An exposed phenylalanine, met by both CDR1 and CDR3 of the starting nanobody, marks the binding site on the target, a TonB family protein from Acidiphilium sp. PM. All structures and binding outcomes here are computed, and none has been checked by experiment.

Target sequence: MHVTQTMRMLGVNGTAFIEFTLAPNGKLLSAQVYRSSGNPLIDRAALDAVRHHRFPPFPGTEDKTFAVPIEIRVGE

Starting nanobody: EVQLVESGGGLVQAGESLRLSCAASGSIDGFIALGWYRQPPGKQREGVAAIVLRVFTWYAESVKGRFAISKANAKNTVYLQMNSLRPEDTAVYYCKVERPTGDYWGQGTQVTVSS

In silico complex, binder last:
């Protein structure tokens, strides 16, 4: 998770909702901001968190889509 | 398949605390999201707190600063510490585990906060 020094000094916190799609082998097929935190730095950090997460494979043949809230807390 | 059992609910006065537990019958690793929902009387079920992608915590605005979610992996148990309870926190509280294979819900535990 990339957090700038300015974000740390200001104590920027926010929640972005990220929608993402996984293939059964655990591959991330897509990820996008579904609901913005209102701060593009927070949104980018949340999106990067999903993109760098390693997902386990799951049974079946169909891709699956999830939407999750990711709260970015600076200064902790 | 994972079975979830909530406990720790009850009747308390405003300002008091309760700690809810959700015991899972198997490992809760590998979840997309793991957390607590509540259904107030006559209202739709709403999210309260969650652990997302094993590392992120999220709270509904109405409970921030008062509630804390945590997890004990060795016990396959998730907790919700509820402090400074208010009458509007009255609800049936449900544990939920979201995995790619499906969502798993507990049966719920009643929390009633009197003024």
């Amino acid at each position: 998770m990339h957090v700038t020094q300015t974000m740390r000094m200001l104590g920027v916190n926010g929640t972005a909702f990220i929608e993402f799609t996984l293939a059964p082998n655990g591959k991330l097929l897509s990820a996008q901001v579904y609901r913005s935190s209102g701060n593009p730095l927070i949104d980018r950090a949340a999106l990067d968190a999903v993109r760098h997460h390693r997902f386990p494979p799951f049974p079946g043949t169909e891709d699956k889509t999830f939407a999750v809230p990711i709260e970015i807390r600076v200064g902790e | 398949e994972v079975q979830l059992v909530e406990s720790g609910g009850g009747l308390v006065q405003a300002g008091e605390s309760l700690r809810l537990s959700c015991a899972a019958s198997g490992s809760i690793d590998g979840f997309i999201a793991l957390g607590w929902y509540r259904q107030p009387p006559g209202k739709q079920r709403e999210g309260v707190a969650a652990i997302v992608l094993r590392v992120f915590t999220w709270y509904a605005e109405s409970v921030k600063g008062r509630f804390a979610i945590s997890k004990a992996n060795a016990k396959n148990t998730v907790y919700l510490q509820m402090n400074s309870l208010r009458p509007e926190d009255t609800a049936v509280y449900y544990c939920k585990v979201e995995r790619p294979t499906g969502d798993y819900w507990g049966q719920g535990t009643q929390v009633t906060v009197s003024s």

Numbering is sequential along each chain and follows no antibody scheme. That phenylalanine, target Phe66, contacts binder Ile32, Glu98 and Pro100. From CDR2, Leu53 and Phe56 reach the target helix at Ala49 and Val50, while Val52 and Trp58 meet the strand carrying target Pro69. Each variant is made from the template, the best design up to that point.

The predicted effect of Arg54Glu on binding is favorable, and the variant becomes the template. The CDR2 arginine only grazes target His53, and glutamate has no steady partner. The target's own Arg54 lies nearby, so the charge reversal may replace repulsion with a longer-range attraction.

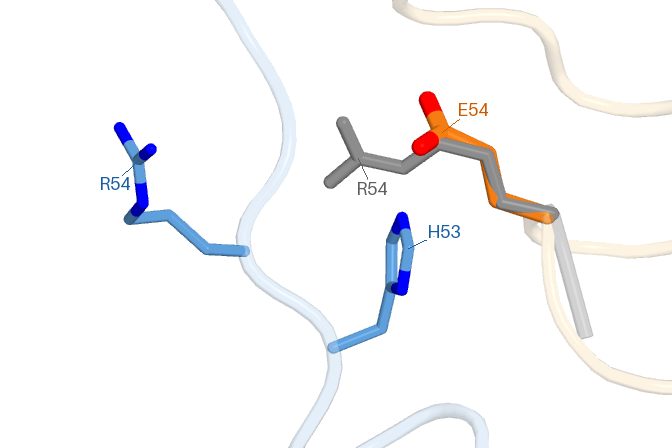
Arg54Glu, with the old side chain in gray, the new one in orange, and target His53 and Arg54 in blue. The close-ups each come from a single predicted structure, whose polar contacts are dashed; the description keeps to bonds found in a majority of the models.

According to the structural model, Gly30Thr increases binding, and it too is carried forward. The CDR1 glycine brushes target Pro56, whereas threonine makes no lasting contact. The contacts do not explain the gain, although replacing glycine may make the loop less flexible.

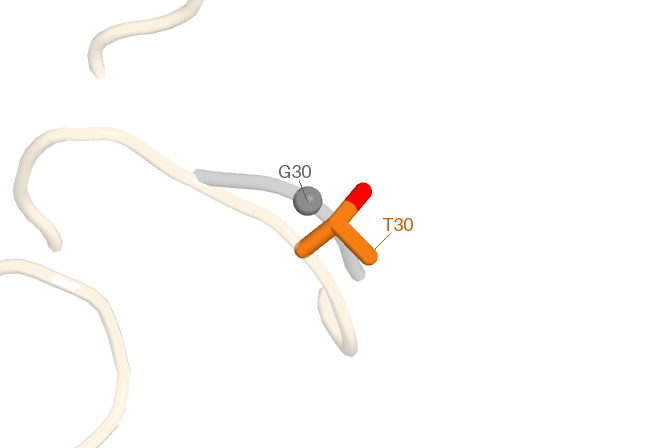
Gly30Thr, with no target residue close enough to draw.

Against the target, the Thr57Tyr form is predicted to perform worse than the template. Either side chain at this CDR2 position only skims target Glu71, so the ring adds bulk without new packing. Binder Thr101 regains a starting contact with target Pro59, which evidently does not compensate.

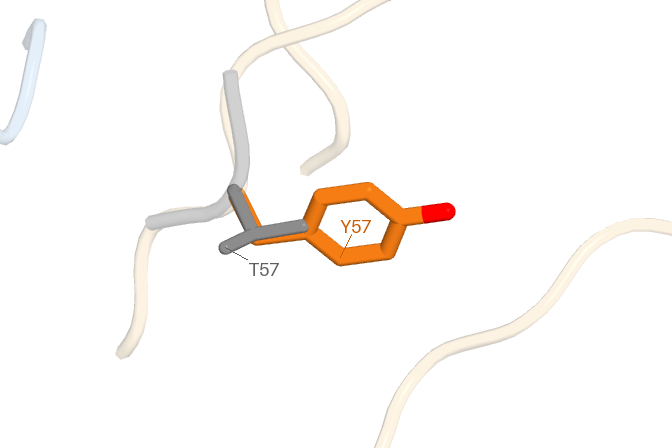
Thr57Tyr, with no target residue in drawing range.

With Trp58Phe, affinity is expected to fall sharply. Tryptophan lies against target Thr15 and Pro69, but the variant cannot be placed reliably on the target. The smaller ring may be unable to span these strand residues as the indole does.

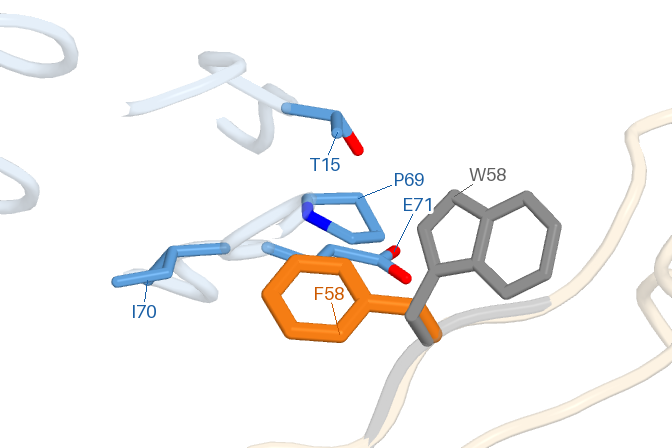
Trp58Phe laid onto the template's pose, beside target Thr15, Pro69, Ile70 and Glu71.

The computed effect of Pro100Ile is strongly unfavorable. The CDR3 proline rests on target Phe58 and Phe66 and makes a backbone hydrogen bond to target Lys64. Isoleucine keeps all of these and also reaches target Leu22 and Pro56, which suggests that proline's constraint on the loop matters more than added contact.

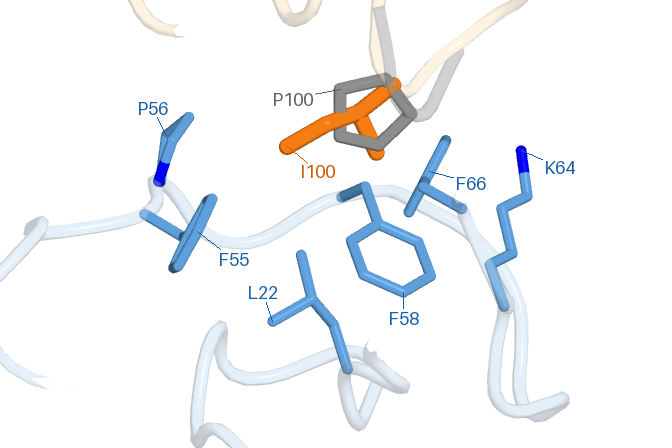
Pro100Ile among target Leu22, Pro56, Phe58, Lys64 and Phe66.

In the model, Tyr59Phe leaves binding essentially unaffected, and the template keeps tyrosine. This CDR2 residue lightly touches target Glu71, and phenylalanine adds only a glancing contact with target Arg73. The hydroxyl appears to contribute little.

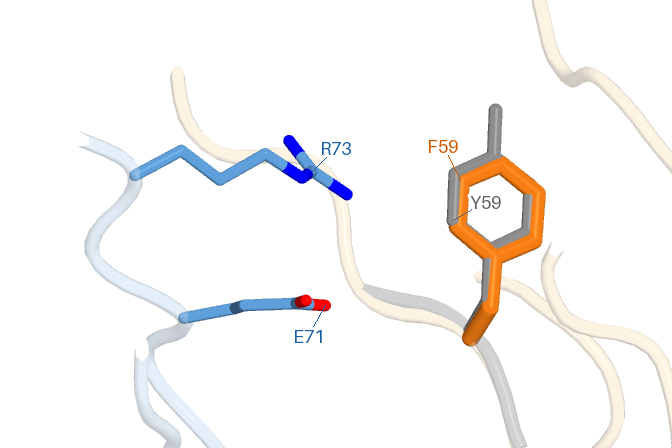
Tyr59Phe beside target Glu71 and Arg73.

The Arg99Tyr form is predicted to bind less well than the template. Both residues sit in CDR3 at the fringe of target Phe66, and binder Thr101 picks up target Pro59. Neither observation accounts for the decline.

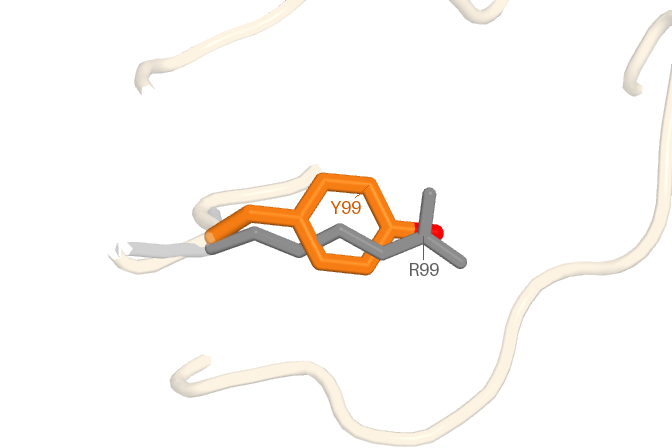
Arg99Tyr, with no target residue near enough to show.

Affinity is expected to decrease with Tyr59Trp. The faint contact with target Glu71 gives way to packing against target Arg73. Since phenylalanine is tolerated here, the larger indole may fit less comfortably alongside this strand despite touching it more.

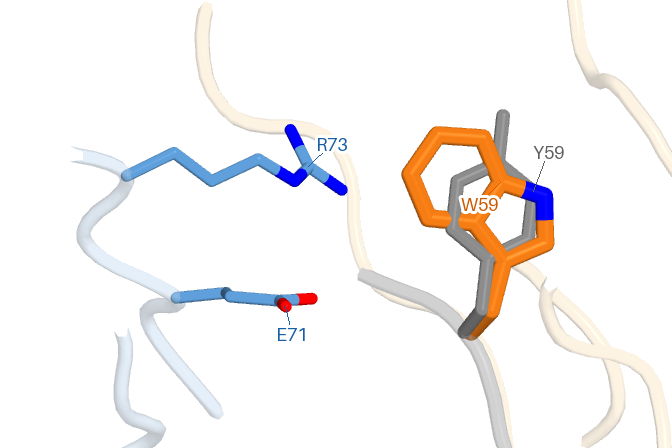
Tyr59Trp next to target Glu71 and Arg73.

For Arg99His, the predicted effect is markedly unfavorable. Histidine, like arginine, scarcely meets target Phe66, and binder Thr101 again gains target Pro59. Arginine may matter through its charge or its support of CDR3, roles that direct target contacts would not reveal.

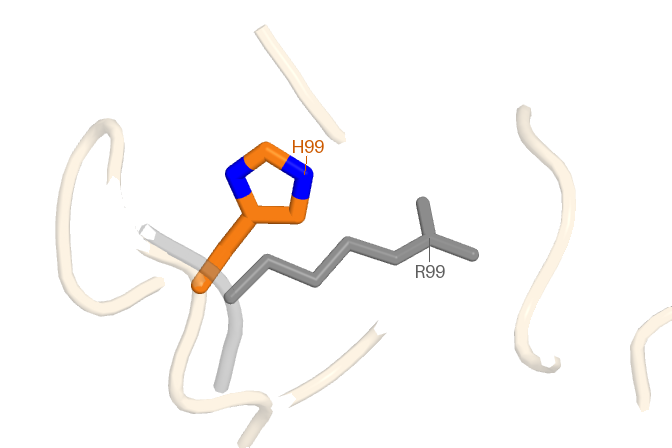
Arg99His, with no target residue close enough to appear.

The model indicates that Val55Arg increases binding, and the mutation joins the template. Neither residue at this CDR2 position holds a steady contact with the target, but binder Tyr59 gains a backbone hydrogen bond to target Glu71. The benefit is plausibly indirect, with CDR2 settling better against the target strand.

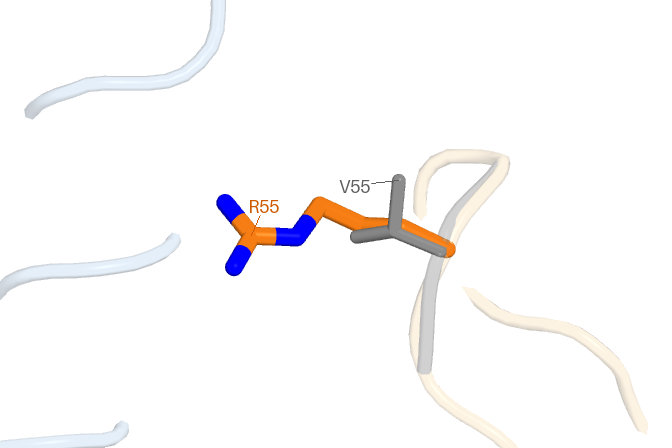
Val55Arg, with no target residue within drawing distance.

The Trp58Lys form performs far worse than the template in the prediction. Lysine still lies against target Thr15 and Pro69, and binder Thr30 gains contact with target Pro56, but the bond from binder Tyr59 to target Glu71 disappears. A flexible, charged chain seems a poor substitute for a broad, rigid ring.

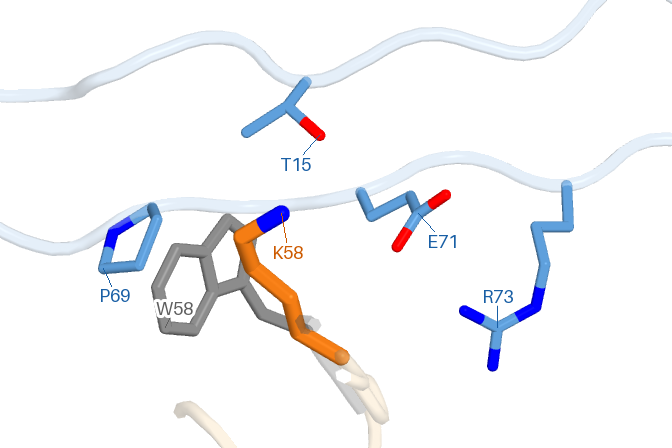
Trp58Lys with target Thr15, Pro69, Glu71 and Arg73.

With Phe56Glu, a steep drop in affinity is expected. Phenylalanine covers target Ala49 and Ile70, between helix and strand, while the variant yields no dependable bound arrangement. A carboxylate would probably pay heavily for shedding water against this nonpolar patch.

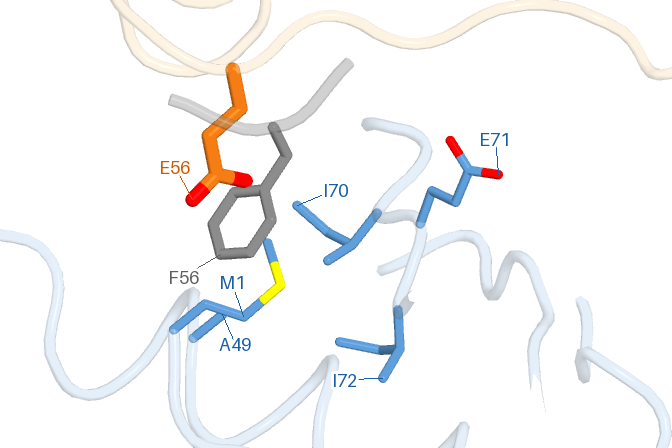
Phe56Glu with target Met1, Ala49, Ile70, Glu71 and Ile72.

Arg99Ser has an unfavorable computed effect on binding. The marginal contact with target Phe66 persists and binder Thr101 gains target Pro59, but binder Tyr59 loses its bond to target Glu71. A small residue now falls short as the rings do, so crowding alone is unlikely to explain the preference for arginine.

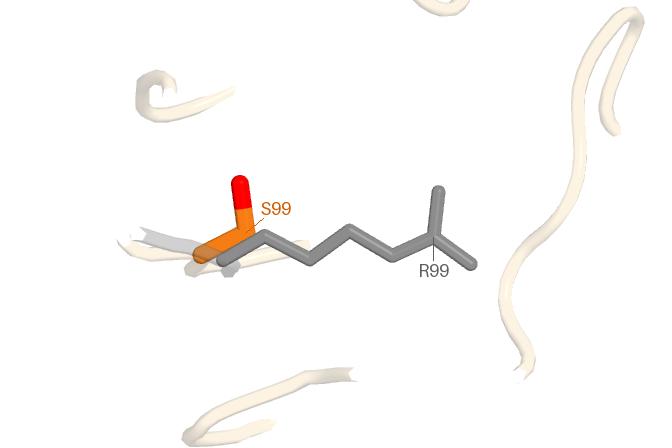
Arg99Ser, with no target residue near enough to draw.

According to the model, Pro100Trp greatly decreases binding. Tryptophan retains proline's contacts and extends to target Leu22, Phe55 and Pro56. Meanwhile, binder Ile32 loses target Phe55, and binder Leu53 loses target Val50 and Phe55. Besides removing proline's constraint, the large ring appears to displace existing packing.

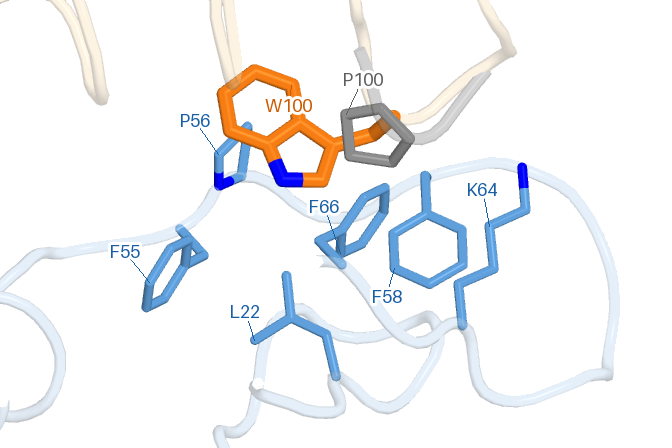
Pro100Trp among target Leu22, Phe55, Pro56, Phe58, Lys64 and Phe66.

The Val52Met form is predicted to fare much worse than the template. Methionine keeps valine's contacts with target Val68 and Pro69. However, binder Thr57 and Tyr59 lose their backbone hydrogen bonds to target Arg73 and Glu71, and binder Trp58 leaves target Thr15. The longer side chain may wedge CDR2 away from the strand.

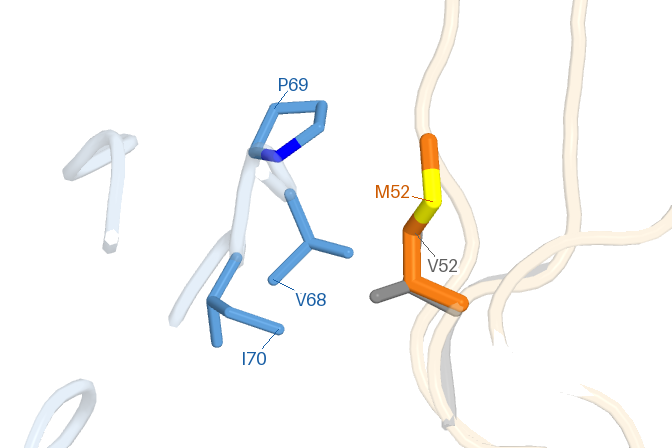
Val52Met against target Val68, Pro69 and Ile70.

Affinity is expected to decline substantially with Glu54Val. In the current template, glutamate just reaches target His53, whereas valine has no stable contact. Glutamate is thus preferred to both a positive and a nonpolar residue, consistent with a benefit from the negative charge itself.

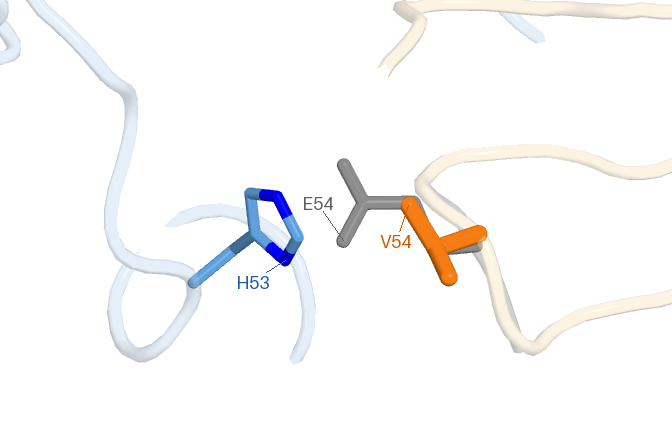
Glu54Val near target His53.

The modelled effect of Leu53Phe is highly unfavorable. Leucine nestles against target Val50, His53 and Phe55, and phenylalanine adds target Phe20 and Ile70. Binder Thr101 gains target Pro59, but binder Tyr59 loses its bond to target Glu71. The pocket may accept the ring only by shifting the rest of CDR2.

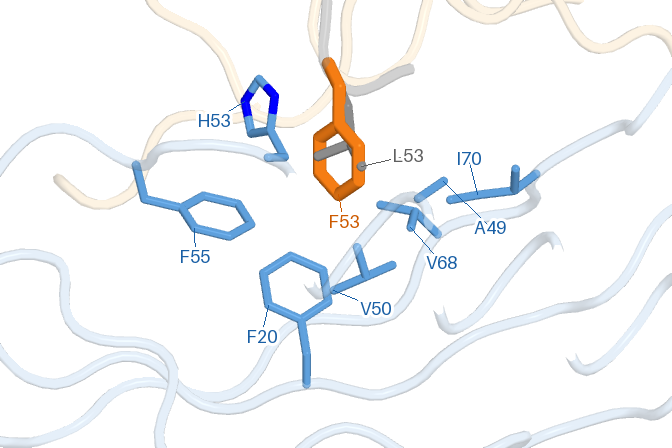
Leu53Phe surrounded by target Phe20, Val50, His53, Phe55 and Ile70.

In the model, Leu53Tyr severely weakens binding. No trustworthy placement emerges, so the fate of leucine's contacts is unknown. As with phenylalanine, the ring is probably too large, and tyrosine also brings a hydroxyl to a mostly nonpolar pocket.

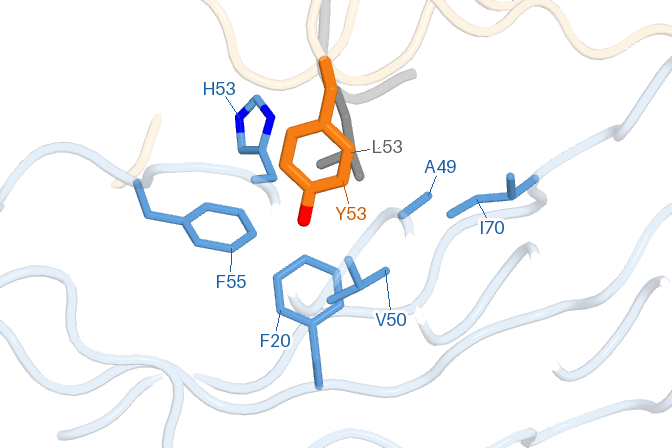
Leu53Tyr laid onto the template's pose, among target Phe20, Val50, His53, Phe55 and Ile70.

The Thr57Ile form is predicted to perform on a par with the template and is not adopted. Isoleucine keeps the backbone hydrogen bond to target Arg73 but loses threonine's side-chain bond to it, while binder Phe56 gains target Ile72. The hydroxyl may be dispensable, or the new packing may offset its loss.

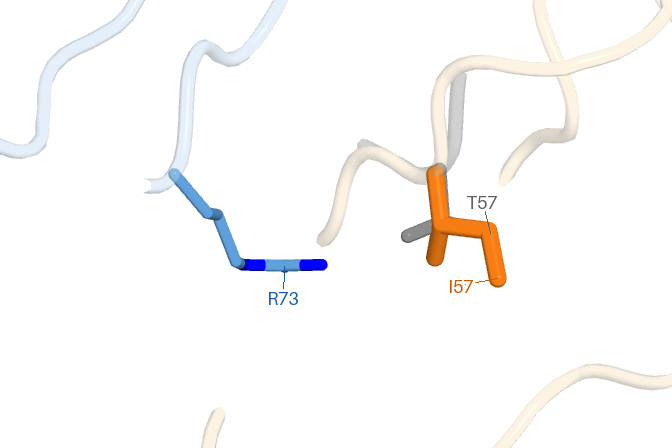
Thr57Ile beside target Arg73.

The best design combines Gly30Thr, Arg54Glu and Val55Arg. It is predicted to bind far better than the starting nanobody, and its interface is modelled with confidence.

Final sequence: EVQLVESGGGLVQAGESLRLSCAASGSIDTFIALGWYRQPPGKQREGVAAIVLERFTWYAESVKGRFAISKANAKNTVYLQMNSLRPEDTAVYYCKVERPTGDYWGQGTQVTVSS

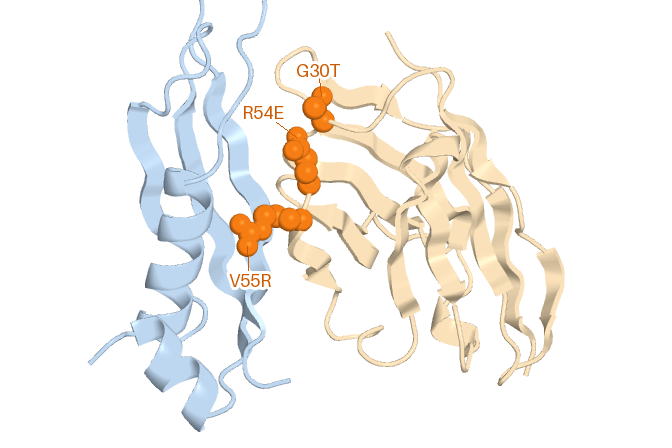
The final complex, with the target in pale blue, the binder in pale orange and the mutated side chains as orange spheres.

The predictions favor a binder whose nonpolar side chains closely match the space this target offers. That means a compact Val52 on target Val68 and Pro69, an aliphatic Leu53 beside target Val50 and Phe55, a hydrophobic Phe56 over target Ala49 and Ile70, a broad Trp58 across target Thr15 and Pro69, and a rigid Pro100 against target Phe58 and Phe66. Binder Ile32, on target Phe20, Phe55 and Phe66, and the salt bridge from framework Lys64 to target Glu71 also persist, though neither is probed by mutation.

Along the target strand, the predictions favor preserving the backbone hydrogen bonds to Arg73 and Glu71, with a β-branched residue at binder position 57 and tyrosine or phenylalanine at 59. The computed gains come from the binder's periphery, at Thr30, Glu54 and Arg55, and the similarly peripheral Arg99 is best retained. The models argue against enlarging binder residues 52, 53 or 100, shrinking the ring at 58, or placing a charge at 56 or 58. Extra contact from a bulkier side chain is no sign of better predicted binding here.